Biochemist: Which surface does this antibody Fv cover on its target, a DUF2789 domain-containing protein from Gammaproteobacteria?

The target sequence is: MEIHAHHPMQELFAQLGLNNSPAAIDRFIRTHQLRKEDGELYRAIFWTPAQAQLIKQAIDADSDWSESVDELDVLLRR

The starting antibody is: VH: QVQLVQSGAEVKKPGASVKVSCKAFGYTFTDYAMHWVRQAPGQGLEWVGWISRNSGNTRYAQKFQGRVTMTRDTSISTAYMELSRLRSDDTAVYYCARLNRFRGLDLDSWGQGTMVTVSS VL: DIQMTQSPSSVSASVGDRVTIACQASQYIYVFLNWYQQRPGKAPQLLIYKADTLESGVPSRFSGSGSGTDFTLTINSLQPEDFATYYCQQYFGSTSTFGGGTKLEIK

In silico complex, binder last:
Amino acid sequence: MEIHAHHPMQELFAQLGLNNSPAAIDRFIRTHQLRKEDGELYRAIFWTPAQAQLIKQAIDADSDWSESVDELDVLLRR
Amino acid sequence: QVQLVQSGAEVKKPGASVKVSCKAFGYTFTDYAMHWVRQAPGQGLEWVGWISRNSGNTRYAQKFQGRVTMTRDTSISTAYMELSRLRSDDTAVYYCARLNRFRGLDLDSWGQGTMVTVSS
Amino acid sequence: DIQMTQSPSSVSASVGDRVTIACQASQYIYVFLNWYQQRPGKAPQLLIYKADTLESGVPSRFSGSGSGTDFTLTINSLQPEDFATYYCQQYFGSTSTFGGGTKLEIK
């Protein structure tokens, strides 16, 4: 069974060009925390310009990715 | 003040359809997705589906696929749920609830509920 | 679908007691677990979001904890208005399910 193909968060990481193993996702979350008063997710300094654009467009266009982007935003603002 | 006001109770026969409305007040309608949740008498909460905030994309629980349609009219800040080919076990209170994507993906405001009774 | 197992299904308690309600997810849901209170004849109301964060206006006697698959709601020093039904809800991966509910009754 291909975990990568059937898990929305892992699919988002693949679309961002990031390692999408569960361990890599957990490491990303631990090392890229944002405070709740920090600005919009797409403005975070750790994105490449392409990643930031994908995130902003996913939210603005209410794309298939918008749910996973919202979930990631929640996880990063612990 | 955020408020969701639903249409009134409905009595239907098996095989008919019902369309419940949910009018939103006190917030920018297109910033929040709308969820629908039902509760049969004496039973727990059951998620029916949702309609997205901007594009009107929908996602339904598998048991309702092919029988439920969620729509909205953004010009009047109103969401709709239509359930077709009704049967007696569709008797329930149907709630709309707003998804708050800005904090926890929680249903932070609920409508008052619409009782739909399906009886022969 | 992600199944939510909520326990107990009912509990009898007295004013002033401490009550703990549990929810277990069938798969890892991080912190995407919310708690709702439903009084008889009323719509549900949000108590706790993101597993442990109280909704505005919710008394501090309510608390939530957990992540991953195991979550708890704790009510300290029960008050008369706390006798209601409580539901957990997961929202992960664009689908949602509720636990079966816990009815909290006055002893």
């Amino acid at each position: 069974m291909e975990i990568h193909a059937h898990h929305p968060m892992q699919e988002l990481f693949a679309q961002l060009g990031l390692n999408n193993s569960p361990a890599a996702i957990d490491r990303f979350i631990r090392t890229h925390q944002l405070r709740k008063e920090d600005g919009e997710l797409y403005r975070a300094i750790f994105w490449t310009p392409a990643q930031a654009q994908l995130i902003k467009q996913a939210i603005d266009a209410d794309s298939d990715w918008s749910e996973s982007v919202d979930e990631l935003d929640v996880l990063l603002r612990r | 003040q955020v408020q969701l006001v639903q249409s009134g109770a409905e009595v239907k026969k098996p095989g008919a359809s019902v369309k419940v409305s949910c009018k939103a007040f006190g917030y920018t309608f297109t910033d929040y997705a709308m969820h629908w949740v039902r509760q049969a008498p004496g039973q727990g909460l059951e998620w029916v589906g949702w309609i997205s905030r901007n594009s009107g994309n929908t996602r339904y629980a598998q048991k309702f696929q092919g029988r439920v349609t969620m729509t909205r009219d953004t010009s009047i800040s109103t969401a709709y749920m239509e359930l077709s080919r009704l049967r007696s076990d569709d008797t329930a209170v149907y709630y709309c609830a707003r998804l708050n994507r800005f904090r926890g993906l929680d249903l932070d405001s609920w409508g008052q509920g619409t009782m739909v009774t399906v009886s022969s | 679908d992600i199944q939510m197992t909520q326990s107990p299904s009912s509990v009898s308690a007295s004013v002033g007691d401490r009550v703990t309600i549990a929810c277990q997810a069938s798969q890892y849901i991080y912190v995407f677990l919310n708690w709702y209170q439903q009084r008889p004849g009323k719509a549900p109301q949000l108590l706790i979001y993101k597993a442990d964060t109280l909704e505005s206006g919710v008394p501090s006697r309510f608390s939530g904890s957990g992540s991953g698959t195991d979550f708890t709601l704790t009510i300290n020093s029960l008050q008369p208005e706390d006798f209601a039904t409580y539901y957990c809800q997961q929202y992960f991966g664009s689908t949602s399910t509720f636990g079966g509910g816990t009815k909290l009754e006055i002893k």

Structural biologist: It covers an acidic loop and the helix that follows. Numbering each chain sequentially, heavy-chain CDR-H2 meets target Asp62 in the loop, while CDR-H3 and the light chain lie along target Glu67, Asp70, Glu71, Val74 and Leu75. All structures and binding effects here are computed predictions, not measurements.

Biochemist: With the start as our reference, is heavy-chain Arg53Phe a stronger predicted binder?

Structural biologist: No, far weaker. This CDR-H2 arginine forms salt bridges with target Asp62 and Asp70, and the candidate cannot be placed reliably. An uncharged ring is probably a poor partner for those carboxylates.

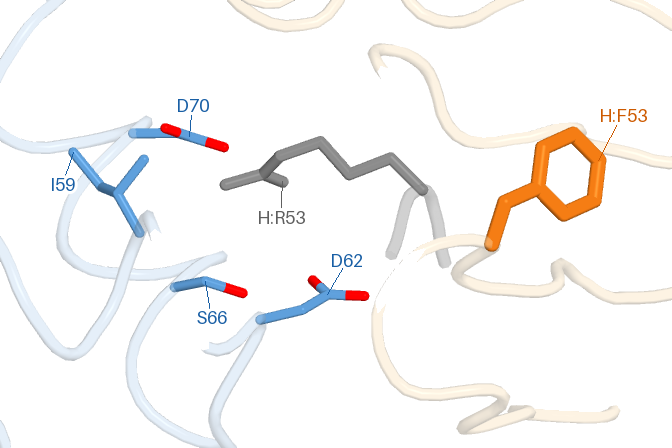
Heavy-chain Arg53Phe laid onto the earlier pose, with the old side chain gray, the new one orange, and target Ile59, Asp62, Ser66 and Asp70 blue. Dashes in these pictures mark polar contacts in a single prediction; only those that persist from model to model count as bonds in the text.

Biochemist: Good or bad for predicted binding: heavy-chain Arg101Tyr?

Structural biologist: Very bad. In CDR-H3, the arginine rests against target Asp70 and pairs with its charge. With tyrosine, no dependable binding arrangement emerges, plausibly because a hydroxyl cannot replace that salt bridge.

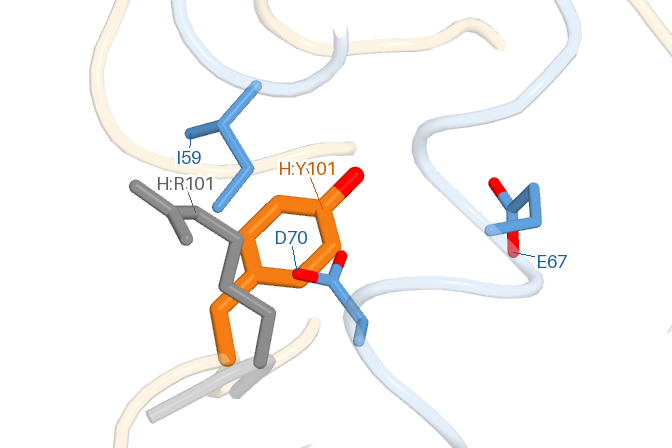
Heavy-chain Arg101Tyr laid onto the earlier pose, beside target Ile59, Glu67 and Asp70.

Biochemist: Can light-chain Phe92Asn out-bind the reference?

Structural biologist: No, it is predicted to fall far short. The CDR-L3 ring lies against target His7 and Glu71. A small polar amide may cover that surface poorly, although this candidate's placement is too uncertain to describe its contacts.

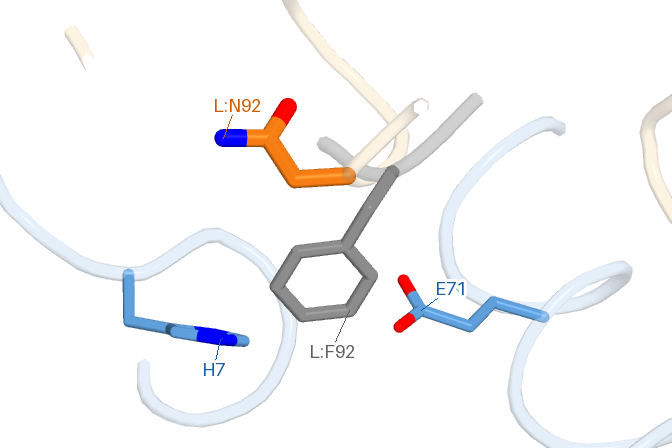
Light-chain Phe92Asn with target His7 and Glu71.

Biochemist: Is light-chain Lys50Ile predicted to bind more strongly?

Structural biologist: Yes, it appears to bind much more strongly, and it becomes the reference. The CDR-L2 lysine sits against target Val74, whereas the isoleucine makes a backbone hydrogen bond to target Arg78. Across the interface, heavy-chain Arg53 and Ser55 add contacts with target Asp62, and heavy-chain Asn57 gains a hydrogen bond to target Asp64. Removing a positive charge near the target's terminal arginines may let the whole antibody settle better.

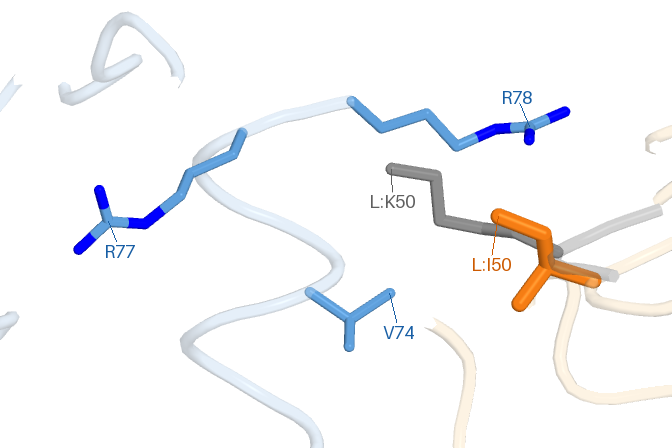
Light-chain Lys50Ile with target Val74, Arg77 and Arg78.

Biochemist: Would you expect heavy-chain Arg53Asn to loosen this new reference's hold?

Structural biologist: Yes, the modelled hold loosens greatly. Here the arginine hydrogen-bonds to the backbone of target Ile59 and engages target Asp62 through packing, a salt bridge and a backbone hydrogen bond. Asparagine keeps no consistent contact, and heavy-chain Asn54 and Ser55 also lose hydrogen bonds to that aspartate. The long, charged side chain seems to anchor its neighbours too.

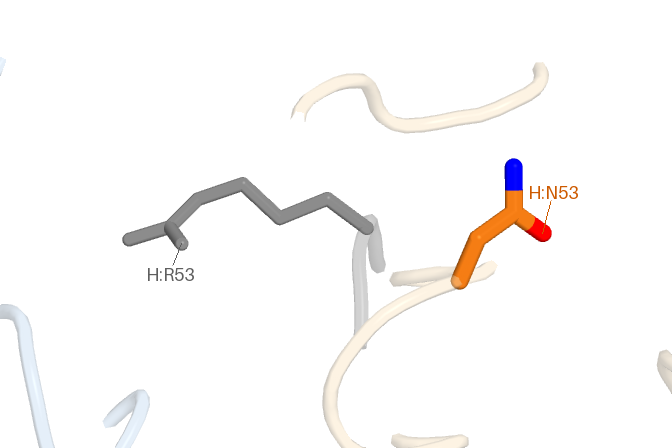
Heavy-chain Arg53Asn, with the old binder laid onto the new pose.

Biochemist: Is light-chain Tyr30Met a stronger binder than the reference?

Structural biologist: No, it is computed to be much weaker. This CDR-L1 tyrosine hydrogen-bonds to target Asp26 and leans on target Ile29 and Leu75. Methionine leaves the complex without a trustworthy pose, suggesting that hydrophobic character alone cannot stand in for tyrosine's particular shape and hydroxyl.

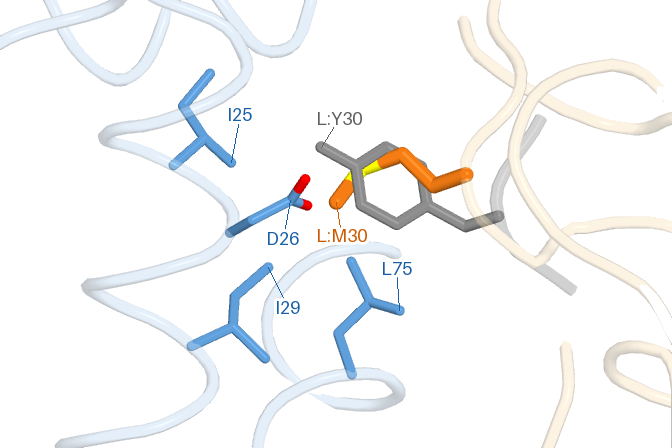
Light-chain Tyr30Met with target Ile25, Asp26, Ile29 and Leu75.

Biochemist: Is heavy-chain Asn54Lys good or bad for binding?

Structural biologist: Good, by prediction, and the mutation is carried forward. In the reference, this CDR-H2 asparagine offers only a backbone hydrogen bond to target Asp62. Lysine keeps it, lies against that aspartate and hydrogen-bonds to the backbone of target Asp60. Heavy-chain Arg53 gains a hydrogen bond to target Ser66, while heavy-chain Asn57 loses one to the backbone of target Asp62. Extra reach and positive charge probably suit this acidic stretch.

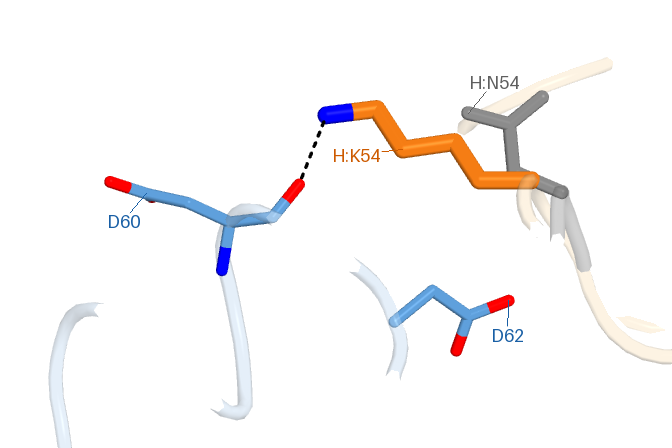
Heavy-chain Asn54Lys with target Asp60 and Asp62.

Biochemist: Can light-chain Tyr30Trp out-bind that updated reference?

Structural biologist: No, its predicted binding falls short by a wide margin. The tyrosine now rests only on target Leu75. Tryptophan keeps that contact, reaches target Ile25 and hydrogen-bonds to target Asp26. The contacts look richer, so they do not explain the loss.

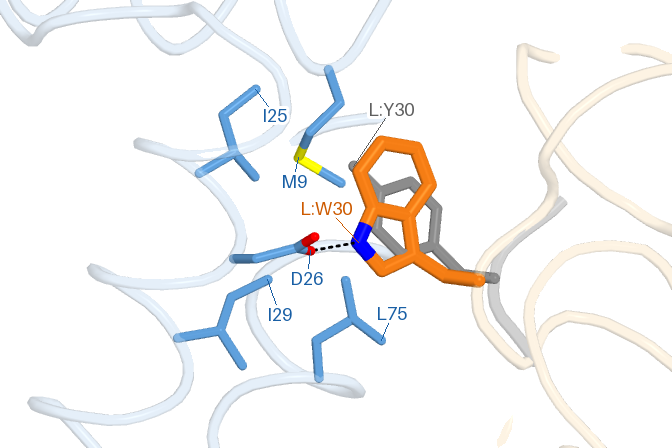
Light-chain Tyr30Trp with target Met9, Ile25, Asp26, Ile29 and Leu75.

Biochemist: Is heavy-chain Arg53Ala predicted to bind more strongly?

Structural biologist: No, it appears to bind far more weakly. Arginine's contacts with target Ile59, Asp62 and Ser66 disappear, and alanine makes no lasting ones. Heavy-chain Lys54 and Asn57 find new hydrogen bonds to the target backbone, but heavy-chain Lys54 and Ser55 lose contacts with target Asp62. With aromatic, polar and small replacements all faring badly, the position likely needs arginine's charge and length.

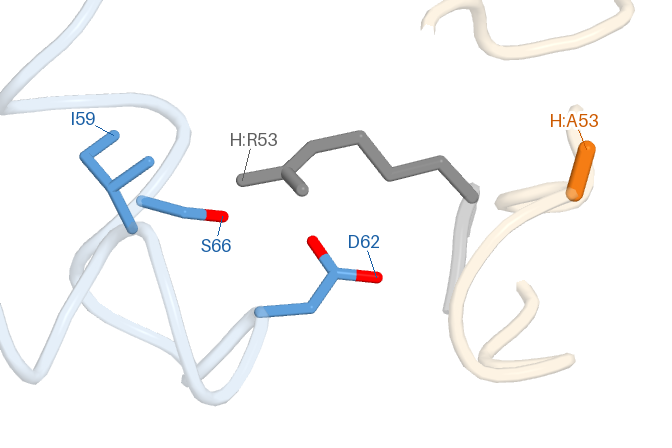
Heavy-chain Arg53Ala with target Ile59, Asp62 and Ser66.

Biochemist: Would you expect light-chain Gln27Ile to loosen the hold?

Structural biologist: No, the predicted hold is about unchanged, so the reference stays. The CDR-L1 glutamine has no regular target partner, and isoleucine only grazes target Ile3 and His7. Light-chain Phe92 also picks up target His7, but these peripheral contacts seem to add little.

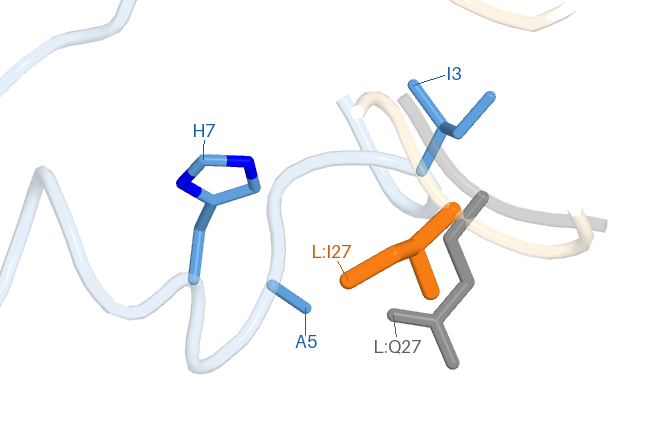
Light-chain Gln27Ile with target Ile3, Ala5 and His7.

Biochemist: Is light-chain Phe32Leu a stronger binder than the reference?

Structural biologist: No, it is predicted to be equivalent and is not kept. Both side chains pack from CDR-L1 against target Glu71, Val74 and Leu75. Light-chain Tyr30 gains contact with target Ile29 and light-chain Ile50 with target Val74, while light-chain Phe92 trades target Glu71 for Met9. A sizeable hydrophobic side chain seems sufficient here, even without a ring.

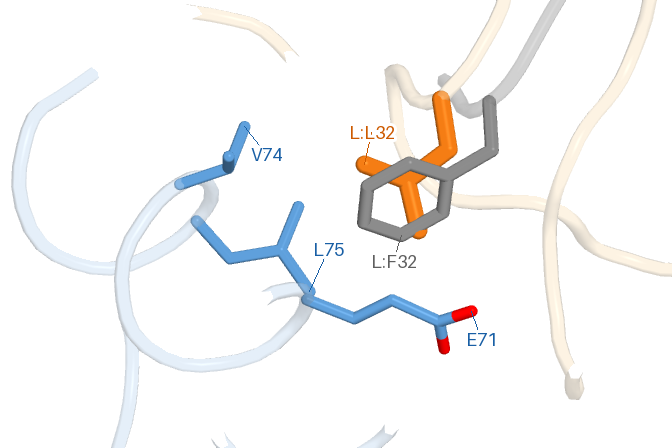
Light-chain Phe32Leu with target Glu71, Val74 and Leu75.

Biochemist: Good or bad for binding: light-chain Phe92Pro?

Structural biologist: Neither, as modelled, so phenylalanine stays. The ring contacts target Pro8 and Glu71, whereas proline meets target Glu67 and Glu71 in a shifted pose. Light-chain Gly93 loses its backbone hydrogen bond to target Glu71, while heavy-chain Asn57 and Arg59 reach target His4 and His6, respectively. Those gains may offset the loss, which could be why proline is tolerated where asparagine is not.

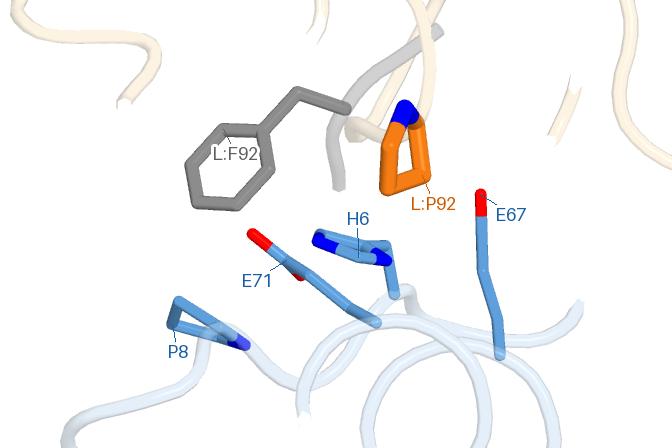
Light-chain Phe92Pro with target His6, Pro8, Glu67 and Glu71.

Biochemist: Can heavy-chain Ser55Asp out-bind the reference?

Structural biologist: No, it falls far short in the predictions. This CDR-H2 serine hydrogen-bonds to both the side chain and backbone of target Asp62. Aspartate retains only the packing and the bond from its own backbone, and heavy-chain Arg53 loses its bond to target Ser66. Repulsion between adjacent carboxylates is a likely cause.

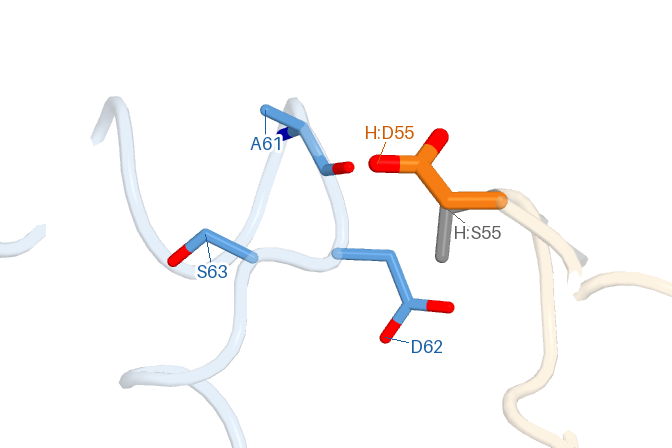
Heavy-chain Ser55Asp with target Ala61, Asp62 and Ser63.

Biochemist: Is heavy-chain Thr58Val predicted to bind more strongly?

Structural biologist: No, it appears comparable, and the reference stands. Neither residue at this CDR-H2 position consistently touches the target, so exchanging a hydroxyl for a methyl probably matters little. Light-chain Phe92 gains contact with target His7, again without evident benefit.

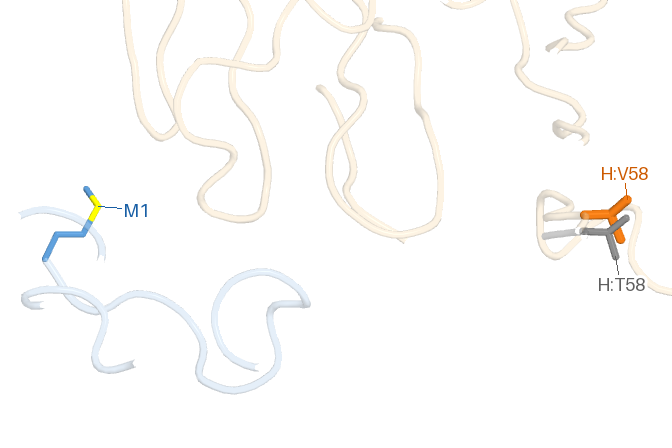
Heavy-chain Thr58Val with target Met1.

Biochemist: Would you expect light-chain Ile50Phe to loosen the hold?

Structural biologist: Yes, the computed hold loosens sharply. Isoleucine only brushes target Val74 in the reference, yet with phenylalanine the antibody finds no convincing placement. Since isoleucine fares much better than both lysine and phenylalanine, the site may need a side chain that is compact as well as uncharged.

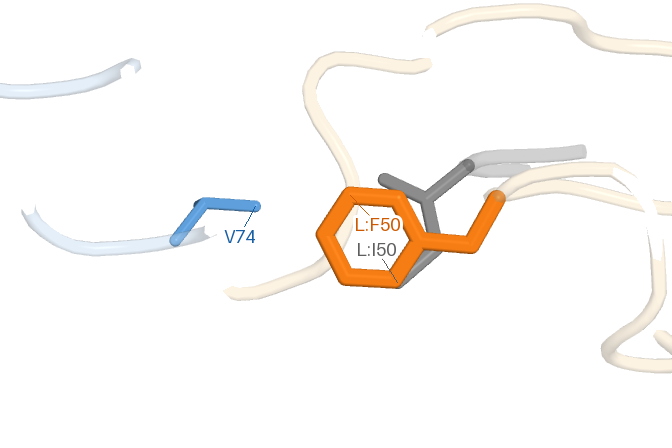
Light-chain Ile50Phe with target Val74.

Biochemist: Is light-chain Ser94Gly a stronger binder than the reference?

Structural biologist: Yes, it is predicted to be stronger and takes over as the reference. The CDR-L3 serine lightly touches target Glu67 and Glu71, and glycine just skims the latter. No new contact accounts for the gain. Glycine's backbone freedom might help the loop fit, but that is conjecture.

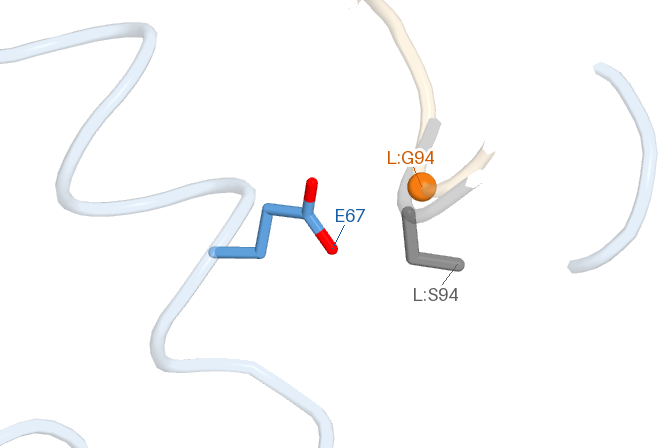
Light-chain Ser94Gly with target Glu67.

Biochemist: Is light-chain Phe32Thr good or bad for binding?

Structural biologist: Very bad, according to the prediction. Phenylalanine spans target Glu71, Val74 and Leu75, while threonine scarcely reaches the last of these. Light-chain Tyr30 gains contacts with target Asp26 and Ile29, and light-chain Ile50 with target Val74, without making up the difference. Given that leucine is tolerated, threonine is probably too short and polar for this patch.

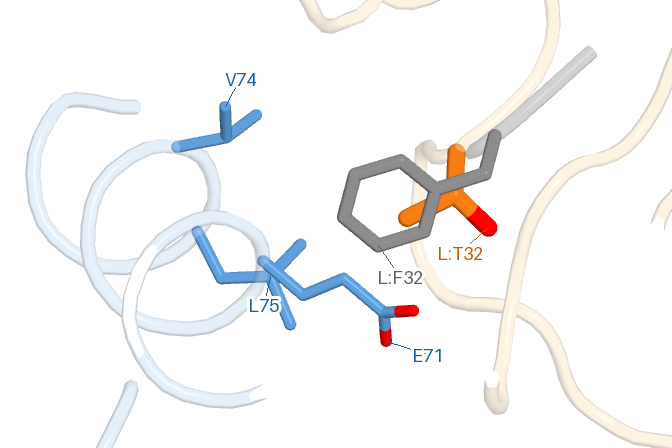
Light-chain Phe32Thr with target Glu71, Val74 and Leu75.

Biochemist: Can heavy-chain Arg59His out-bind the reference?

Structural biologist: No, it ties in predicted binding and is not adopted. This CDR-H2 arginine makes only glancing contact with target Asp64 and Glu67, and histidine makes none that persists. A positive charge that is merely near acidic residues seems to contribute little here.

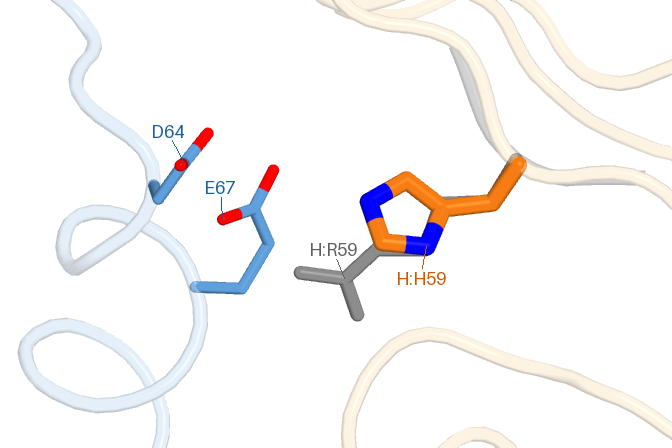
Heavy-chain Arg59His with target Asp64 and Glu67.

Biochemist: Which candidate ranks best overall?

Structural biologist: The one combining light-chain Lys50Ile, heavy-chain Asn54Lys and light-chain Ser94Gly. It is predicted to bind far better than the start, with a confidently modelled interface.

Its sequence is: VH: QVQLVQSGAEVKKPGASVKVSCKAFGYTFTDYAMHWVRQAPGQGLEWVGWISRKSGNTRYAQKFQGRVTMTRDTSISTAYMELSRLRSDDTAVYYCARLNRFRGLDLDSWGQGTMVTVSS VL: DIQMTQSPSSVSASVGDRVTIACQASQYIYVFLNWYQQRPGKAPQLLIYIADTLESGVPSRFSGSGSGTDFTLTINSLQPEDFATYYCQQYFGGTSTFGGGTKLEIK

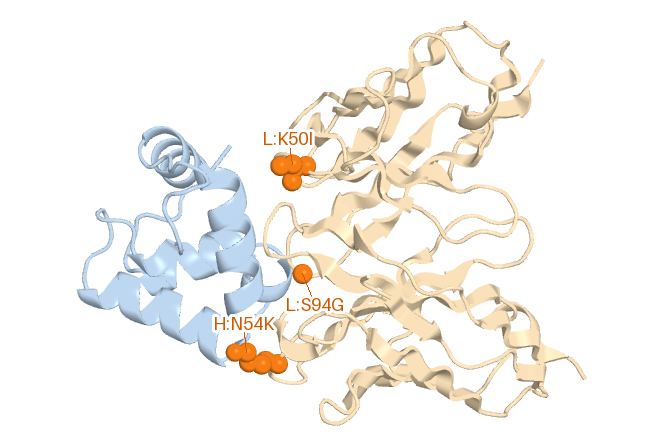
The whole final complex, with the target pale blue, the binder pale orange and the side chains that differ from the start as orange spheres.

Biochemist: What does this target want from a binder?

Structural biologist: The predictions favor positive side chains that directly engage its aspartates: heavy-chain Arg53 and Lys54 at target Asp62, and heavy-chain Arg101 at target Asp70. Small, neutral hydrogen-bonding residues, heavy-chain Ser52 and Ser55, complete the cradle around target Asp62.

Along the helix, they favor phenylalanine or leucine at light-chain 32 over target Val74 and Leu75, with tyrosine at light-chain 30. Light-chain 50 does best with compact, nonpolar isoleucine, and light-chain 94 with glycine. Light-chain 92 accepts phenylalanine or, with a shifted pose, proline. Heavy-chain Trp50 and Leu105 also lie against the helix, and light-chain Asp52 forms a salt bridge with target Arg78, though no mutation tests their importance.

The predictions argue against replacing either anchoring arginine, putting an acid at heavy-chain 55, or using lysine or a bulky ring at light-chain 50. They also disfavor methionine or tryptophan at light-chain 30 and small polar residues at light-chain 32 or 92.